# A nanobody on the strands of a DUF6504 protein

The surface we are looking at is made mostly of beta strands, with exposed backbone, small hydrophobic side chains and aromatic rings, bordered by charged residues. It belongs to a bacterial DUF6504 domain-containing protein, and our binder is a nanobody. All the structures and outcomes here are computed, and none has been tested at the bench.

Here is the target: MTFETIDEPIEVITYFDKKQMKPIRFRWRDRAYRVAAINGIWYDIKGRNREYHFHVATRESGSFELIYDSGDFVWKLGRVCLDD

And here is the starting nanobody: QVQLQESGGGLVQAGGSLRLSCAASGSISNANNVGWYRQAPGKEREFVATILRDGGTYYADSVKGRFTISRDNAKNTVYLQMNSLKPEDTAVYYCAVNLRPDDDPLGFDIYWGQGTQVTVSS

Predicted structure:
Amino acid sequence: MTFETIDEPIEVITYFDKKQMKPIRFRWRDRAYRVAAINGIWYDIKGRNREYHFHVATRESGSFELIYDSGDFVWKLGRVCLDD
Amino acid sequence: QVQLQESGGGLVQAGGSLRLSCAASGSISNANNVGWYRQAPGKEREFVATILRDGGTYYADSVKGRFTISRDNAKNTVYLQMNSLKPEDTAVYYCAVNLRPDDDPLGFDIYWGQGTQVTVSS
């Protein structure tokens, strides 16, 4: 299994319920991906902001680290593994 | 609900090693991920390491190469092996478990332990 660090901005359809924020779909390099499972969540402090990390599996195959910066309200892609 | 009990903290000289354990009162085999955070006095709690259900790991840059997270599902226990300890590693270390409620693949709930003190003297 090979991970690559991409570190690119992405567009994410995000669902908010009463308790939680969840990424449900994202677009990367003109391809859409549907989140099938959230397999990990953690946060880290970057300067004054928290970055929330979501390790997800997608229906299109592959594992993706989706990163939300709570200060700038933007998503980026972190580590990716496409050879599930 | 899960109750978490950390152990293995203490006083150690710089360059030394400690192994932290986090024992869970219930099964964590279906947890999305389990991990460790730390908080030094006057600072916000910061991420240290996490291990996913499939065994994948993520580490904070400050601990990469020195710390190793592992889990033993049969014992419902998560470990943090800390080598080459520095005074900057002094903190209360907290175990965190991200459970999947109702086996919903998109669900998550985070549970925290009480913390264990690690003090690294120069």
């Amino acid at each position: 299994m090979t991970f690559e660090t991409i570190d690119e901005p992405i567009e994410v359809i995000t669902y908010f319920d009463k308790k939680q924020m969840k990424p449900i779909r994202f677009r990367w390099r003109d391809r859409a991906y549907r989140v099938a499972a959230i397999n990990g969540i953690w946060y880290d402090i970057k300067g004054r902001n928290r970055e929330y990390h979501f390790h997800v599996a997608t229906r299109e195959s592959g594992s993706f680290e989706l990163i939300y910066d709570s200060g700038d309200f933007v998503w980026k892609l972190g580590r990716v593994c496409l050879d599930d | 609900q899960v109750q978490l009990q950390e152990s293995g903290g203490g006083l150690v000289q710089a360059g030394g090693s400690l192994r932290l354990s986090c024992a869970a009162s219930g099964s964590i085999s279906n947890a999305n991920n389990v991990g460790w955070y730390r908080q030094a006095p006057g600072k916000e709690r910061e991420f240290v390491a996490t291990i996913l259900r499939d065994g994948g790991t993520y580490y904070a840059d400050s601990v990469k190469g020195r710390f190793t997270i592992s889990r033993d599902n049969a014992k419902n226990t998560v470990y943090l092996q800390m080598n080459s300890l520095k005074p900057e590693d002094t903190a209360v270390y907290y175990c965190a478990v991200n459970l999947r409620p109702d086996d919903d693949p998109l669900g998550f709930d985070i549970y925290w332990g009480q913390g264990t003190q690690v003090t690294v003297s120069s």

Numbering runs sequentially along each chain, not by an antibody scheme.

At the start, the binder's CDR3 loop lies against target Gln20, Lys22 and the stretch from Val35 to Ile41. CDR1 meets target Asn39 to Ile41, while CDR2 covers target Trp42, His55, Glu65 and Arg79. The framework rests on target Trp42, Tyr43 and Asp44. Each mutant carries one swap in the binder and is compared with the current lead, our best design so far.

## Around target His55 and Asn39

We begin in CDR2, where the binder with Leu52Phe is predicted to be a weaker hit than the starting design. The leucine packs against target His55, and the phenylalanine adds Gly40. But nearby, binder Tyr58 loses its hydrogen bond to target His55 and its contact with Glu65, and binder Thr57 lets go of target Arg79. The ring probably crowds its neighbours.

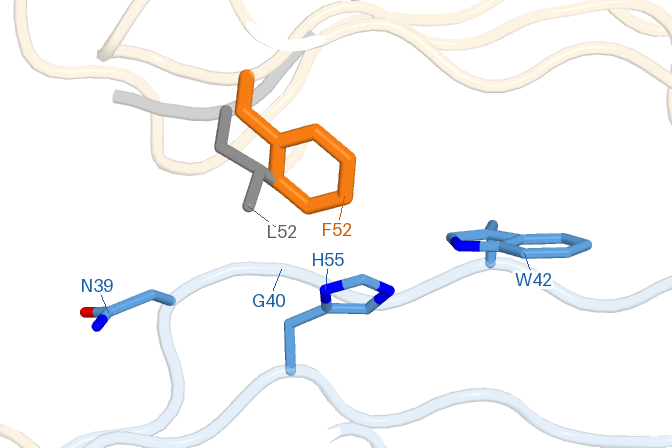
Leu52Phe beside target Gly40, Trp42 and His55, with the old side chain gray, the new one orange and the target's residues blue. Each close-up shows one of several predicted models, with close polar atoms joined by dashes; the text goes by what most predictions agree on, which may be fewer bonds.

Judged against the current lead, Asn32His in CDR1 diminishes predicted binding. Like the asparagine, the histidine touches target Asn39, and it adds a hydrogen bond to the Ile38 backbone. Meanwhile binder Arg100 loses its bonds to those same residues, and binder Phe108 leaves target Ile38. A new salt bridge from binder Asp104 to target Lys22 apparently cannot compensate.

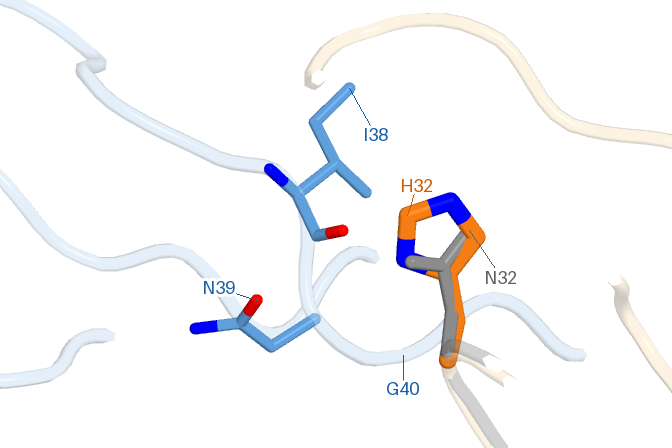
Asn32His with target Ile38, Asn39 and Gly40.

According to the model, Arg100Asn in CDR3 leaves binding about the same. The arginine hydrogen-bonds to target Asn39 and the Ile38 backbone; the shorter asparagine makes no lasting contact, although binder Asn98 now touches target Ile41. So the arginine's bonds seem dispensable, and their loss alone is unlikely to explain the histidine result. We keep the starting design.

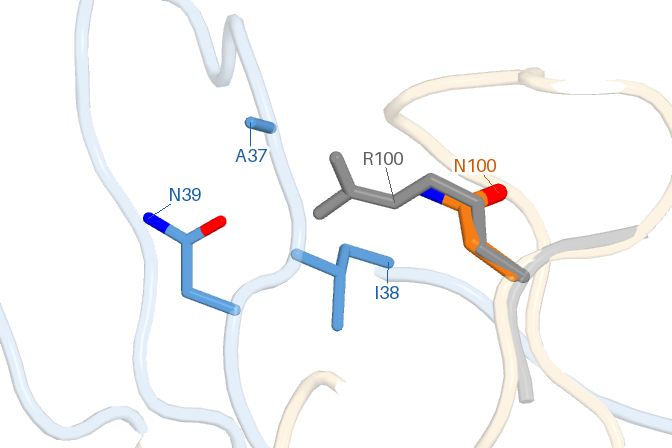
Arg100Asn with target Ala37, Ile38 and Asn39.

## CDR3 and the patch around target Ile38

The Leu106Phe mutant looks, in the prediction, like a better binder than the current lead. Both side chains sit against target Val35 and Ile38, with a backbone hydrogen bond to Lys22. The ring trades target Ala37 for Ala36, while binder Phe108 slips off target Ile38. A broad, flat side chain may cover this hydrophobic patch more fully. We carry Phe106 forward.

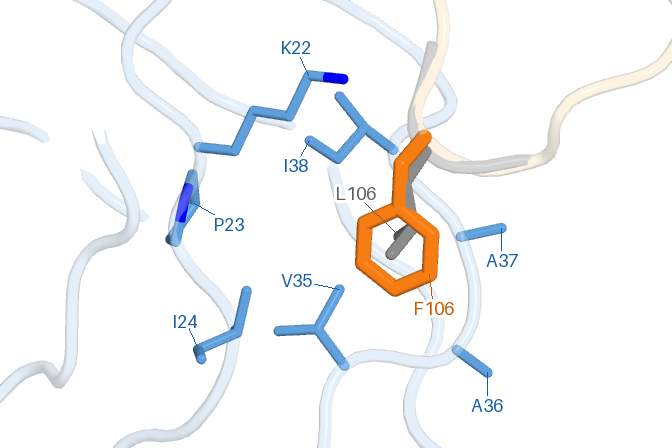
Leu106Phe with target Lys22 and Val35 through Ile38.

Two residues along, Phe108Pro is predicted to underperform the current lead by a wide margin. The phenylalanine lies against target Gln20, Lys22 and Ile41, and its backbone bonds to Gln20. Proline holds none of this. The binder also shifts: its Pro105 leaves target Ala37 and its Glu44 loses a salt bridge to target Arg50, despite new contacts with target Ile41 and Tyr43. Proline restricts the backbone and has no amide hydrogen, so it may distort the loop.

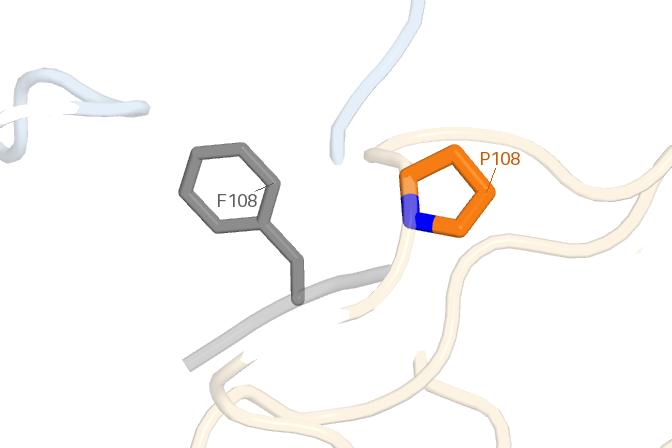
Phe108Pro, with the old binder laid onto the new pose and no target residue near enough to draw.

Computed affinity after Phe106Ile turns out far lower. The backbone bond to target Lys22 survives, but the side chain gives up Val35 and Ala36, resting instead on Lys22, Ala37 and Ile38. Leucine and phenylalanine both reach target Val35. Isoleucine, branched close to the backbone, seems the wrong shape to do so.

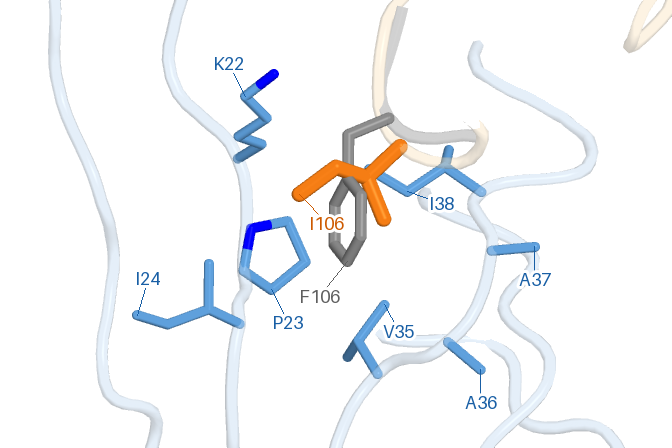
Phe106Ile with target Lys22 and Val35 through Ile38.

The binder with Asn98Asp, near the base of CDR3, is a weaker predicted hit than the current lead. Either residue only grazes target Gly40 and Ile41, so the contacts offer no explanation. A charge may be costly in this nonpolar setting.

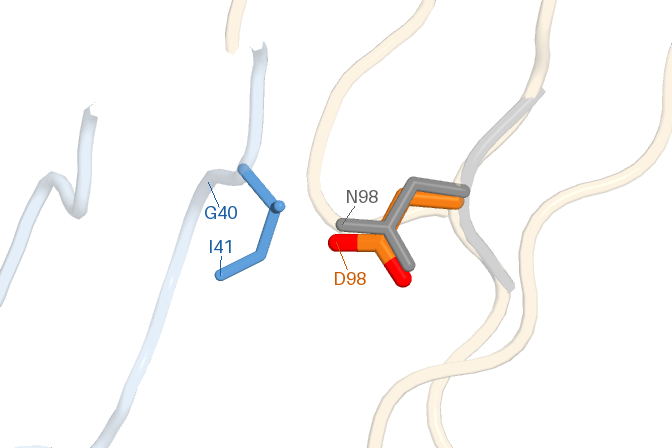
Asn98Asp with target Gly40 and Ile41.

Against the current lead, Asp109Glu makes no real difference to modelled binding. The aspartate brushes target Gln20, and the glutamate has no steady partner. This CDR3 position keeps its charge and had little contact to lose. The lead still carries only Leu106Phe.

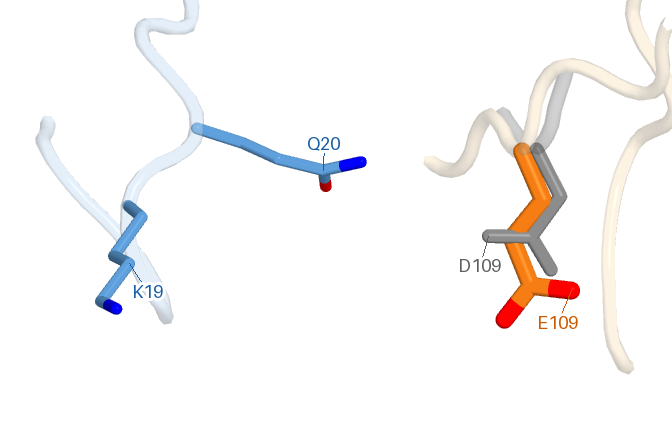
Asp109Glu with target Lys19 and Gln20.

## The face around target Trp42 and its neighbouring loops

The model has Tyr58Glu, in CDR2, decreasing binding. The tyrosine spreads across target Trp42, His55, Glu65 and Arg79 and hydrogen-bonds to His55. Glutamate keeps Trp42 and forms a salt bridge with Arg79, but it brings negative charge close to Glu65. Backbone bonds from binder Thr57 and Phe106 also disappear, though binder Arg53 gains one with target Asn39. Lost ring packing and charge repulsion probably outweigh the gains.

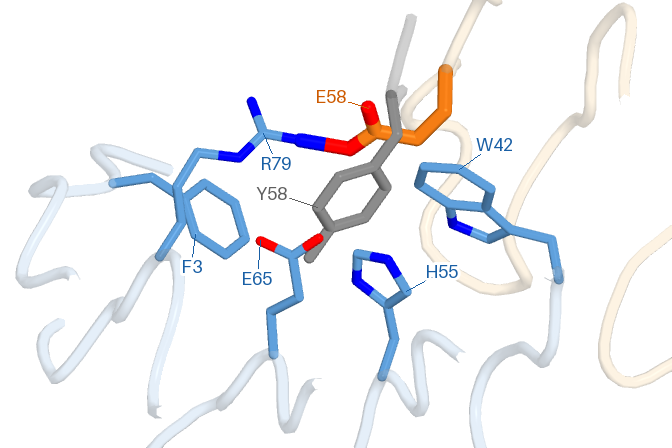
Tyr58Glu with target Trp42, His55, Glu65 and Arg79.

The Asn33Asp mutant, in CDR1, is expected to be a much worse binder than the current lead. Both residues sit on target Gly40 and hydrogen-bond to the Ile41 backbone, and the only loss is binder Phe106's backbone bond to target Lys22. That hardly explains so large a drop. One possibility is the cost of pulling a charged group out of water and pressing it against a strand.

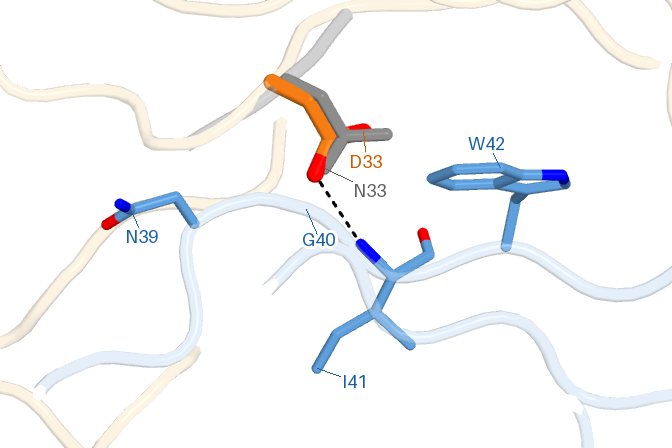
Asn33Asp with target Asn39 through Trp42.

Back in CDR2, Tyr58Asp falls far short of the current lead in the prediction. Aspartate keeps the tyrosine's contact with target Trp42 and its hydrogen bond to His55, and it forms a salt bridge with Arg79. As with glutamate, binder Arg53 gains target Asn39 while binder Thr57 loses its bond. Again the broad packing is gone and an acid sits near target Glu65. A salt bridge appears to be a poor substitute for this ring.

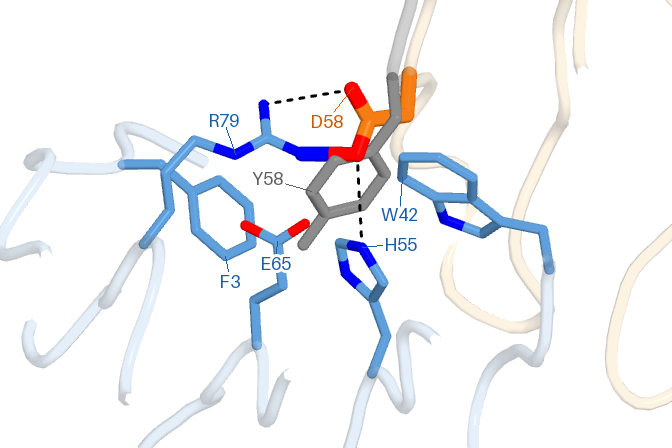
Tyr58Asp with target Trp42, His55, Glu65 and Arg79.

Predicted affinity following Pro101Ser comes out lower. Neither residue has a steady contact with the target. Yet binder Arg100 and Pro105 lose their hydrogen bonds to the target's Ile38 backbone, and binder Phe106 leaves target Ala36. We can infer that this proline helps from a distance, by holding CDR3 in shape.

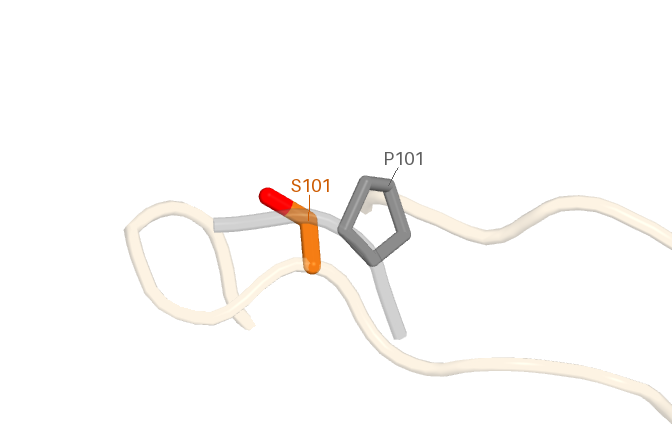
Pro101Ser, with no target residue near enough to draw.

The binder with Leu52Val is predicted to be a stronger hit than the current lead. Where leucine packs only on target His55, the smaller valine fits against Gly40, Trp42 and His55. Binder Arg53 gains packing and a backbone hydrogen bond with target Asn39, which binder Asn32 releases, and binder Asn33 picks up target Ile41. Taken with the phenylalanine result, this suggests that less bulk lets CDR2 settle closer. Val52 joins Phe106 in the current lead.

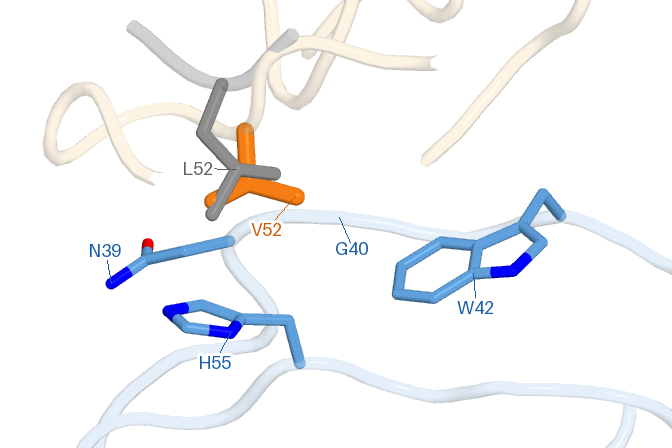
Leu52Val with target Asn39, Gly40, Trp42 and His55.

## CDR3 along the strand edge, and CDR2 at target Ser63

Compared with the current lead, Pro105Tyr sharply diminishes predicted binding. The proline rests on target Ala37 and pairs backbone to backbone with Ile38. The tyrosine lands on target Lys19 and Gln20 instead, and binder Phe106 also makes new contacts with that strand. Hydrogen bonds from binder Asp54 and Arg100 are lost. The loop seems to have been pulled out of its seat.

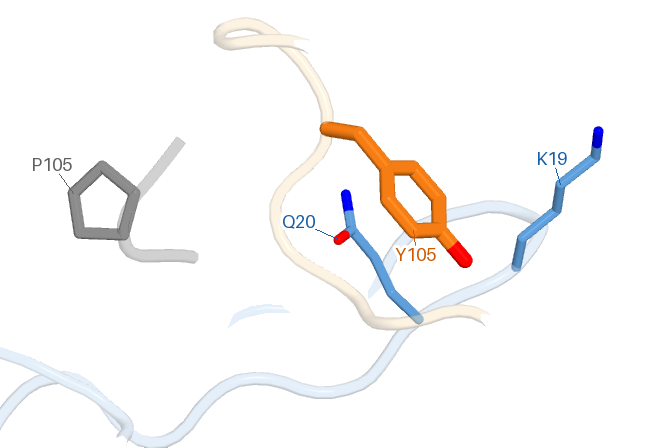
Pro105Tyr near target Lys19 and Gln20, with the old binder laid onto the new pose.

According to the model, Asp54Gly in CDR2 leaves binding essentially unaffected. The aspartate packs on target His55 and hydrogen-bonds to it and to Ser63, whereas glycine merely skims target Met1. Binder Asn33 also loses its packing on target Ile41. Perhaps the aspartate's bonds are worth little more than the bonds to water they replace. We keep Asp54.

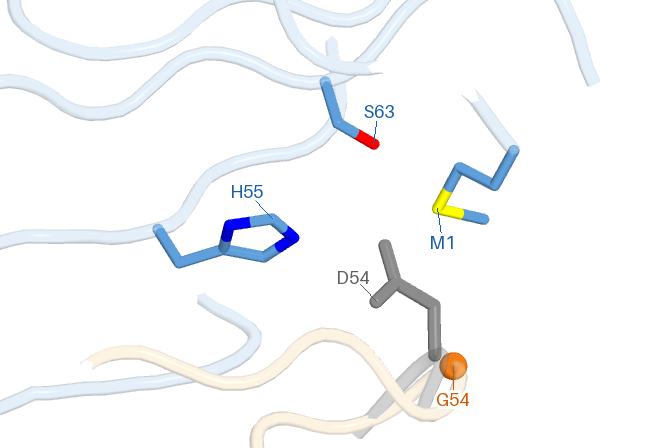
Asp54Gly with target Met1, His55 and Ser63.

The Phe108Asn mutant is predicted to bind neither better nor worse than the current lead. Of the ring's contacts with target Gln20, Lys22, Ile38 and Ile41, only the last remains, and the backbone bond to Gln20 goes too. Binder Asn98 gains a bond to the target's Ile41 backbone, while binder Asn33 stops packing on that residue. So proline's penalty here probably came from its effect on the backbone more than from the missing ring. Phe108 stays.

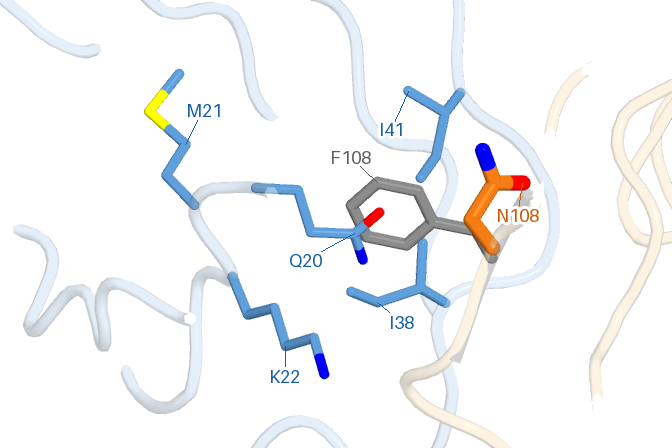
Phe108Asn with target Gln20, Lys22, Ile38 and Ile41.

Pro105Asn is computed to trail the current lead by a long way. The proline's hold on target Ala37 and Ile38 gives way to a glancing touch on Lys22. Binder Phe106 loses target Val35 and its bond to Lys22, and binder Phe108 finds target Phe54. Since both a large aromatic and a small polar residue displace the loop, proline's fixed geometry is probably what matters.

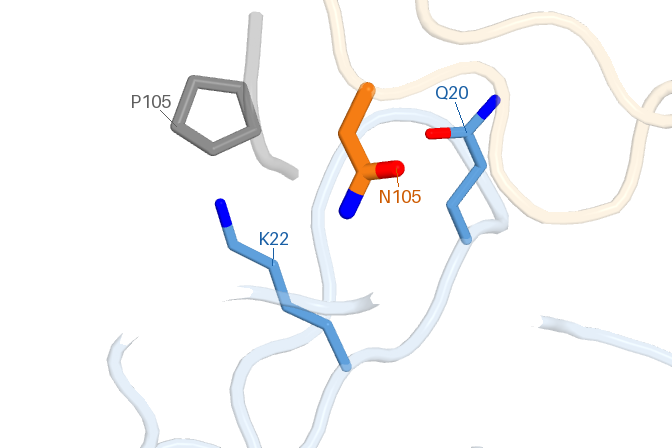
Pro105Asn near target Gln20 and Lys22, with the old binder laid onto the new pose.

Modelled affinity with Asn98Thr turns out lower. Both residues make only slight contact with target Ile41. Binder Phe108 loses target Lys22 and Ile38, while binder Asp104 gains a salt bridge to that lysine. Threonine is neutral, so charge alone cannot explain why both swaps here lose ground. The asparagine may help organize CDR3.

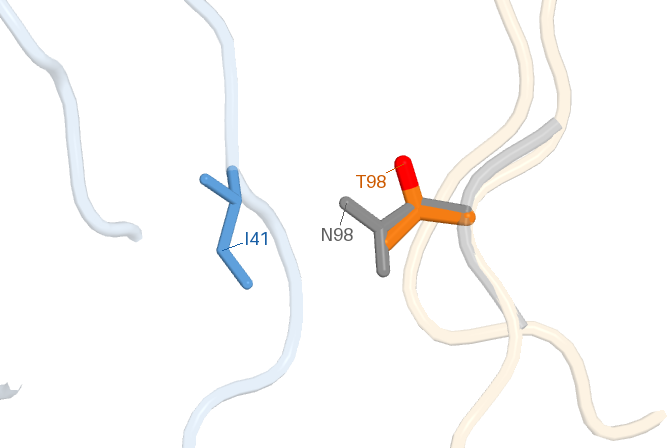
Asn98Thr with target Ile41.

## What this target wants

The best design overall carries Leu52Val and Leu106Phe. It is predicted to bind far better than the start, with a confidently modelled interface.

Here is its sequence: QVQLQESGGGLVQAGGSLRLSCAASGSISNANNVGWYRQAPGKEREFVATIVRDGGTYYADSVKGRFTISRDNAKNTVYLQMNSLKPEDTAVYYCAVNLRPDDDPFGFDIYWGQGTQVTVSS

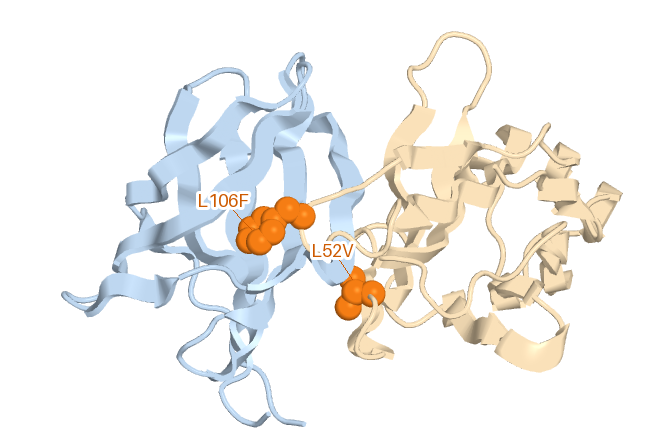
The final complex, with the target pale blue, the binder pale orange and the changed side chains, Val52 and Phe106, as orange spheres.

The predictions favor fitting shapes to this surface while preserving backbone pairing. On the binder, that means phenylalanine at 106 over target Val35, Ala36 and Ile38, and a compact valine at 52 against target Gly40, Trp42 and His55. It means tyrosine at 58 across target Trp42, His55, Glu65 and Arg79, and a neutral asparagine at 33 beside the target's Ile41 backbone. In CDR3 they favor Pro105, which pairs with target Ile38, along with Pro101 and Asn98, which seem to support the loop.

Binder framework residues Tyr37, Phe47, Thr50 and Trp112 cover target Trp42 to Asp44, but no swap tests them. Positions 54, 100, 108 and 109 each tolerate a swap, so a visible contact is not always an essential one.

The predictions argue against acids at binder positions 33, 58 and 98, and against threonine at 98, histidine at 32, a bulky ring at 52, isoleucine at 106 and proline at 108. They also warn against valuing a new salt bridge above the packing that is lost with it.